# Reshaping a nanobody against a DUF6898 domain

A glutamate stood out on this target's surface, a charged side chain set between isoleucines along one β-strand. The target was a DUF6898 domain-containing protein from a Rhodospirillaceae bacterium, and the binder was a 122-residue nanobody.

Target sequence: MAKKESHGAIIEMITIGRYVKVTAVDTRTGIEASIVGDPRRGDRALREAGLLKLKYVMKKKAEDGRC

Starting nanobody: QVQLVESGGGLVQAGGSLRLSCAASGSTSGINYTGWYRQAPGKQRELVAVIFSSGQTWYADSVEGRSTISSDNAKNTVYLQLSSLKPEDTAVYYCNAVSNSLRNLDRYERYWGQGTQVTVSS

Backbone model:
Amino acid sequence: MAKKESHGAIIEMITIGRYVKVTAVDTRTGIEASIVGDPRRGDRALREAGLLKLKYVMKKKAEDGRC
Amino acid sequence: QVQLVESGGGLVQAGGSLRLSCAASGSTSGINYTGWYRQAPGKQRELVAVIFSSGQTWYADSVEGRSTISSDNAKNTVYLQLSSLKPEDTAVYYCNAVSNSLRNLDRYERYWGQGTQVTVSS
Repeated sequence: MAKKESHGAIIEMITIGRYVKVTAVDTRTGIEASIVGDPRRGDRALREAGLLKLKYVMKKKAEDGRC
Repeated sequence: QVQLVESGGGLVQAGGSLRLSCAASGSTSGINYTGWYRQAPGKQRELVAVIFSSGQTWYADSVEGRSTISSDNAKNTVYLQLSSLKPEDTAVYYCNAVSNSLRNLDRYERYWGQGTQVTVSS
């Protein structure tokens, strides 16, 4: 289920076999990041991992744009 | 690689409706999500709606309740139905598709259409 998070990101979570694919998309920029996680971690932990990956990707893109 | 072609834009009176289409061709099986963006003159491009391959959707506040994004997988086409149109909705509307695979989640391919003009008159 895709949800608007407090950080302005969309989170989609889907189960693929024994894994969960988490996609996070920043609504302001359209920058996206994905991770694969263990469904036993629970919904909150998986969303947090996806948001962390998105934060990393956005930071890296901002650094590249300043160079 | 994927090619995207938008259609369905045009001139419409305020209060009217339009359905925009984004037809995809090429290697479409890897598309993770398709989004619609719009850009009005003098403004930054903004994300309007997203549909994921899972069927999950998201809408920007500016169009929530007045728009529906959907897909027809048999036609490889994503639709954005706009209703209760306002002059503020006047913009070029672009579709964007993003693909990846479970084999390498860090490799994204991003594709854009050429855009279709929507003009809403009072």

All structures and outcomes here were predictions, judged at the modelled interface, and none was measured. Numbering runs sequentially along each chain, without an antibody scheme.

That glutamate was the target's E12. The nanobody's CDR2 covered it and the neighbouring I10, while CDR3 lay across the target's I16, K21 and the strand around S34. Each mutant was built on the best design so far, the baseline, and compared with it.

## F52→R and S54→N

In CDR2, F52 rested against the target's A2, I10, E12, T23 and V25, and S54 hydrogen-bonded to E12. Carrying both swaps, the nanobody was probably a far weaker binder. No reliable pose emerged. Arginine might have paired with E12, but it plausibly suited the surrounding nonpolar surface poorly.

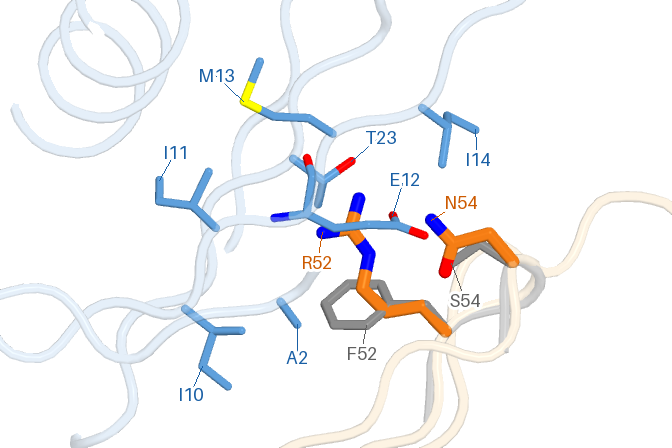
F52→R and S54→N, overlaid on the earlier pose near target I10, E12 and T23, with old side chains gray, new ones orange and target residues blue. Here and below, any dashes link polar atoms that lie close in one sampled model; some don't hold up in repeat predictions, and the text doesn't count them.

## Q56→L, T57→I and S101→D

In CDR2, Q56 hydrogen-bonded to the target backbone at M1, A2 and M13, and T57 grazed A2. S101, in CDR3, had no lasting contact. The predicted call was enhanced binding, and all three swaps entered the baseline.

L56 lay against the target's E12, I57 and D101 made no steady contact, and F52 let go of A2. Packing on a strand may have been worth more than bonds to a probably mobile N-terminus, though no swap was isolated.

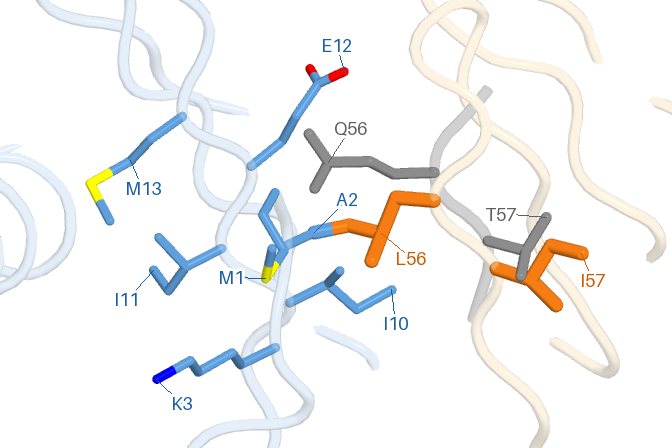
Q56→L and T57→I beside target M1, A2, E12 and M13.

## F52→H and W58→S

These CDR2 aromatics shared the target's I10, with F52 also touching E12 and W58 touching T27. The mutant was predicted to bind much worse and could not be placed with confidence. Both replacements were smaller and more polar, which likely left I10 poorly covered.

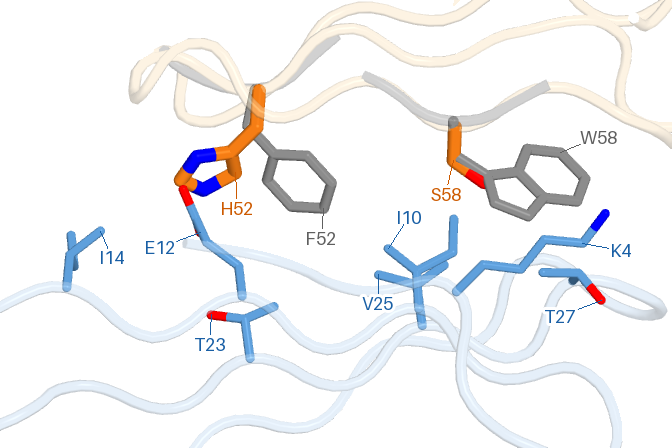
F52→H and W58→S, overlaid on the earlier pose near target I10, E12 and T27.

## F52→Y and W58→N

The same pair over the target's I10 changed again, with position 52 keeping a six-membered ring. Applied to the baseline, the swaps strongly disfavored predicted binding, and the pose was uncertain. Asparagine could hardly replace tryptophan's broad face, though tyrosine's hydroxyl may also have interfered.

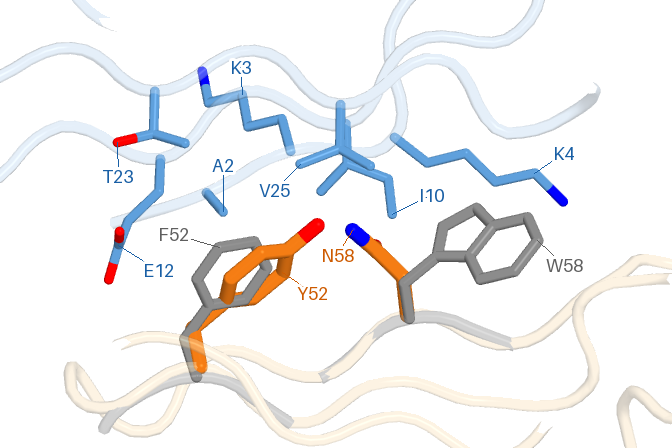
F52→Y and W58→N, overlaid on the earlier pose near target I10, E12 and V25.

## N32→L and Y59→P

N32, in CDR1, only brushed the target's E12, K21 and T23, and Y59, in CDR2, had no steady partner. What this mutant did to modelled binding was reduce it sharply, leaving no trustworthy pose. Lost contacts explained little. Proline may have distorted the nanobody's strand beside W58, or leucine may have sat badly among polar groups.

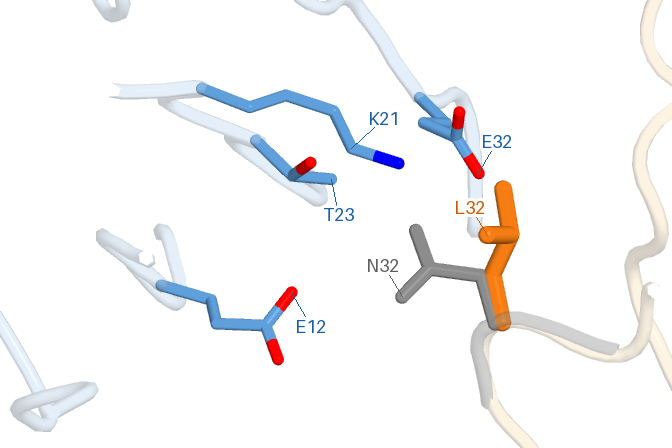
N32→L, overlaid on the earlier pose near target E12, K21 and T23.

## F52→Y and L102→V

F52 sat on the target's I10 and E12, and L102, in CDR3, on I16 and K21. With these swaps, binding would probably be severely compromised. The model found no convincing arrangement. Although both changes were conservative, an added hydroxyl and a shorter side chain could have disturbed separate patches at once.

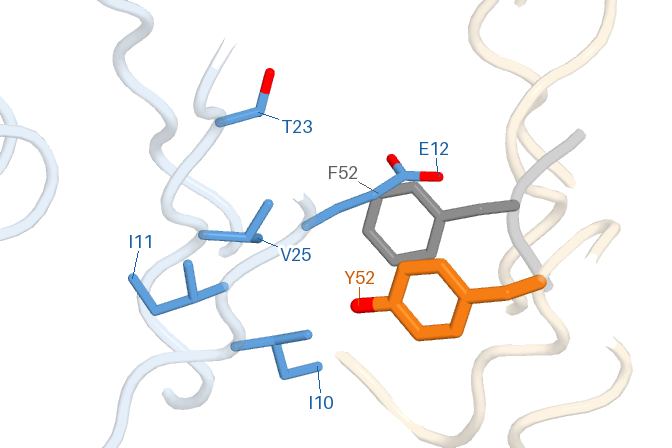
F52→Y beside target I10, E12, T23 and V25.

## F52→L and N100→S

This mutant changed the ring over the target's I10 and E12 along with N100, the CDR3 residue hydrogen-bonded to the target's K21. Carrying both swaps, the nanobody was probably a much weaker binder, with no dependable pose. Leucine lacked the flat ring, and serine may have fallen short of K21.

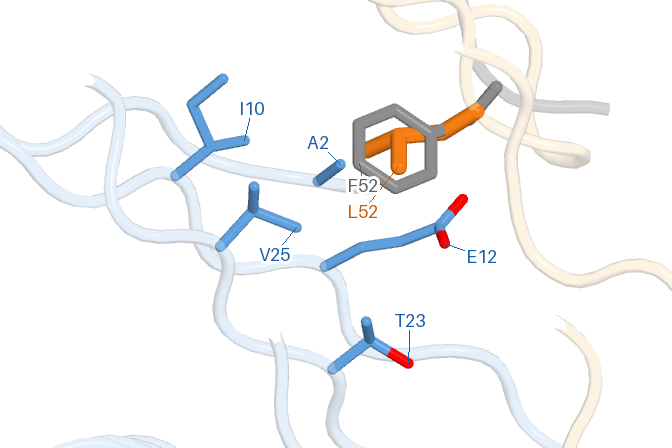
F52→L beside target I10, E12, T23 and V25.

## L105→K

L105, in CDR3, lay along the target's S34, I35 and V36. Here the prediction was reduced binding. K105 only skimmed S34, while N100 lost its bond to the target's K21 and L102 lost I16. A positive charge near K21 may have unsettled the loop.

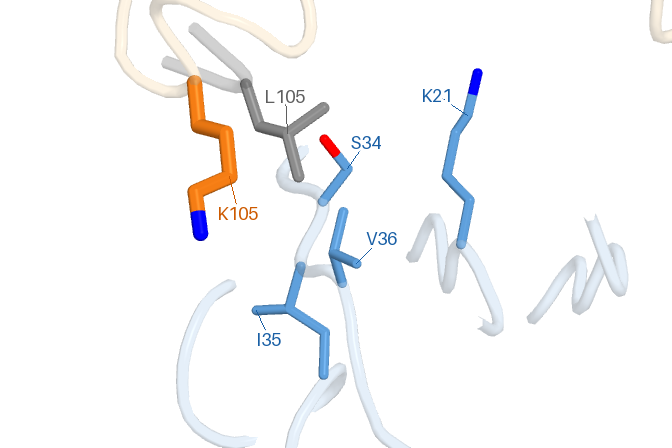
L105→K beside target K21, S34, I35 and V36.

## N100→Q

This swap lengthened, by one methylene, the amide that hydrogen-bonded to the target's K21. The mutant bound better in the prediction and became the baseline.

Q100 kept K21 and added a bond to the target's S34. Elsewhere, W58 gained a hydrogen bond to the target's E5, and L105 slipped off S34 and I35. The longer, more flexible side chain perhaps met its polar partners with better geometry.

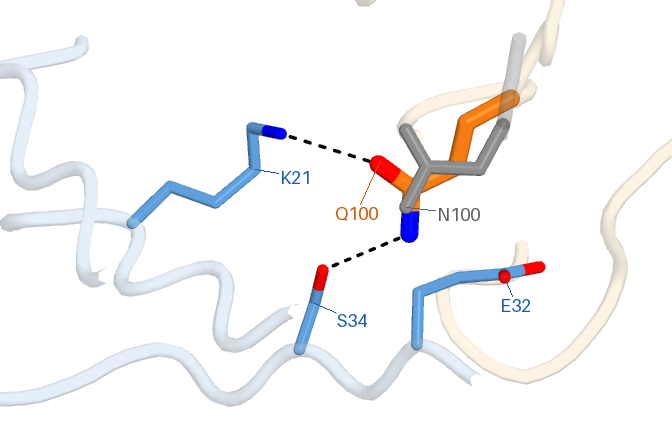
N100→Q beside target K21, E32 and S34.

## Y108→H and R110→Y

In CDR3, Y108 packed against the target's E32 and A33 and hydrogen-bonded to S34. R110 bonded to the target's G30 backbone and formed a salt bridge with E32. Applied to the baseline, the pair heavily disfavored computed binding.

H108 retained only the E32 packing, while Y110 leaned on I31 and bonded to the E32 backbone. CDR1 also rearranged, with N32 taking over from Y33 as a partner for the target's E32. Losing the arginine's interactions was a plausible cost, but the swaps were not separated.

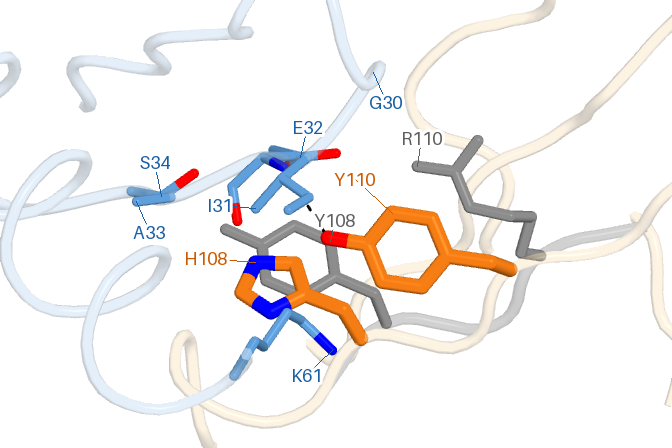
Y108→H and R110→Y beside target G30, I31, E32 and S34.

## S54→V

S54 offered its hydroxyl to the target's E12. What valine did to predicted binding was cut it drastically. V54 packed against the target's E12 and I14, and W58 lost its bond to E5. Extra nonpolar contact apparently could not make up for covering a carboxylate while removing its hydrogen-bond donor.

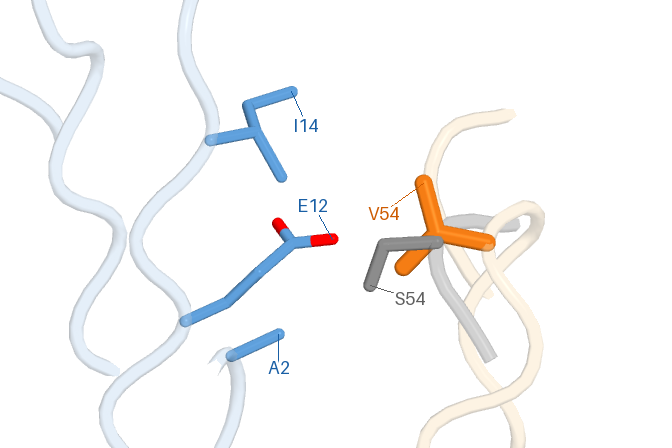
S54→V beside target A2, E12 and I14.

## L56→Q and Q100→N

Both swaps restored starting residues. L56 had been touching the target's A2, K3 and E12, and Q100 bonding to K21 and S34. With both reversions, binding would probably be badly compromised.

Q56 recovered its backbone bonds, N100 bonded to the target's K21, E32 and S34, and L105 regained S34 and I35. However, the W58 bond to E5, a Y108 bond to S34 and the R110 salt bridge disappeared. Asparagine could evidently reach S34, so glutamine's advantage more likely lay in how the surrounding loop settled.

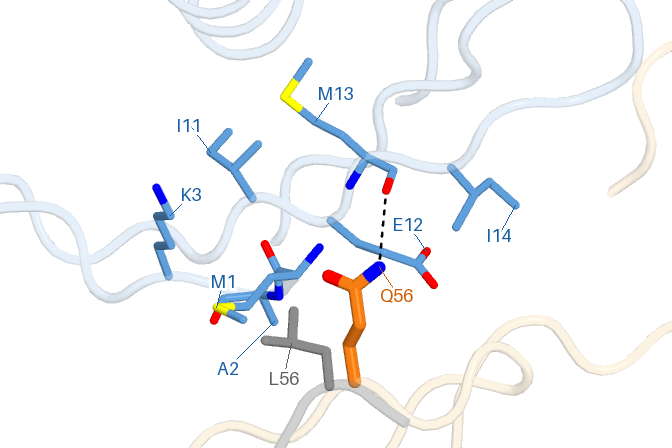
L56→Q beside target M1, A2, E12 and M13.

## Y33→D and Y108→P

Y33, in CDR1, covered the target's V25 and hydrogen-bonded to E32, while Y108 engaged the target's E32, A33 and S34. Carrying both swaps, the nanobody was probably a stronger binder, and they were kept.

The local contacts did not explain this. D33 sat near the like-charged E32, P108 had no steady partner, and L105 lost the target's V36. However, N32 gained hydrogen bonds to the target's E12 and K21, and Q100 gained one to T23. Removing the bulky rings may have let the loops seat better.

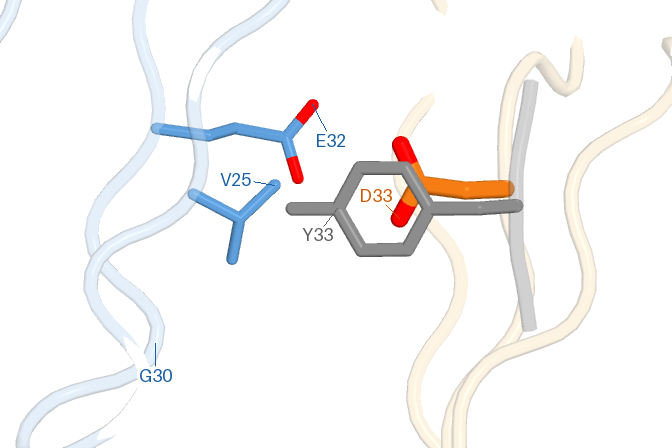
Y33→D beside target V25, G30 and E32.

## W58→V and D106→Q

W58 covered the target's I10 and T27, and D106, in CDR3, formed a salt bridge with the target's helical K53. The predicted call was a steep drop in binding, with no credible pose. Losing either the large ring or the charge pair could have been responsible.

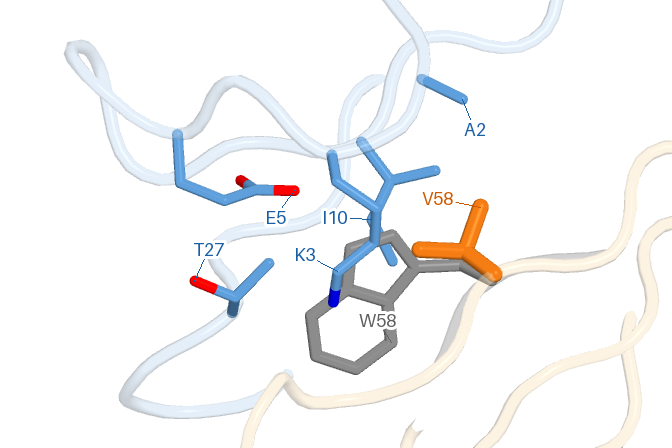
W58→V, overlaid on the earlier pose near target E5, I10 and T27.

## V50→Y and F52→V

In CDR2, V50 touched the target's I10, and F52 touched I10, E12 and V25. The mutant was computed to bind far worse, and its placement was unresolved. Moving the aromatic ring to position 50 may have crowded I10 while leaving a gap at position 52.

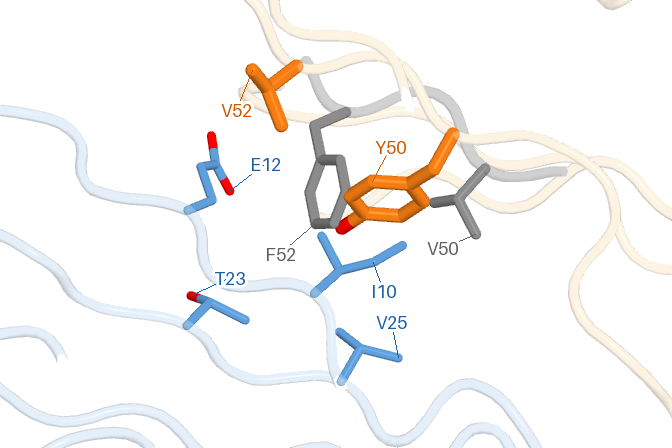
V50→Y and F52→V beside target I10, E12, T23 and V25.

## N104→D and E109→K

Neither of these CDR3 residues had a steady contact with the target. Applied to the baseline, the swaps favored predicted binding and were retained. D104 and K109 also stayed clear of the target, so direct contacts gave no explanation. Loop shape or longer-range electrostatics may have contributed.

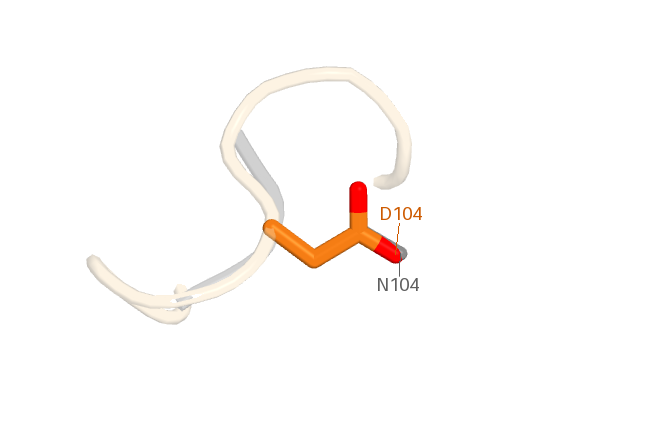
N104→D, with no target residue near enough to be drawn.

## What this target wants

That last mutant was the best overall, combining Y33→D, Q56→L, T57→I, N100→Q, S101→D, N104→D, Y108→P and E109→K. It had a confidently modelled interface and was predicted to bind far better than the start.

Final nanobody: QVQLVESGGGLVQAGGSLRLSCAASGSTSGINDTGWYRQAPGKQRELVAVIFSSGLIWYADSVEGRSTISSDNAKNTVYLQLSSLKPEDTAVYYCNAVSQDLRDLDRPKRYWGQGTQVTVSS

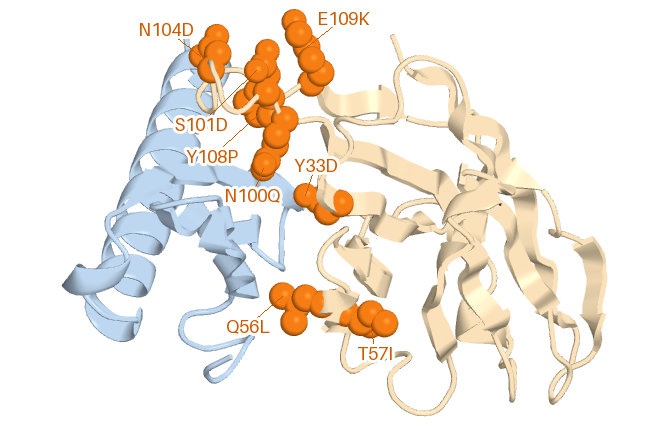
The final complex, with the target pale blue, the nanobody pale orange and side chains changed from the start as orange spheres.

The predictions favored aromatic cover for the target's I10, supplied by F52 and W58. Every mutant that changed either fared far worse, although each carried a second swap. Beside that patch, the target's E12 was best served by hydrogen-bond donors, S54 and N32, with L56 packed alongside.

In CDR3, the predictions favored glutamine at 100, bonding to the target's K21, T23 and S34, and leucines at 102 and 105 against the target's I16, K21 and S34. The best design also kept D106 paired with the target's K53 and R110 on the G30 backbone, though neither was tested alone. The tyrosines at 33 and 108 could be replaced together.

The clearest things to avoid, on these predictions, were valine in place of the hydroxyl at 54 and lysine at 105. Shrinking the CDR2 aromatics or putting proline at 59 also looked risky.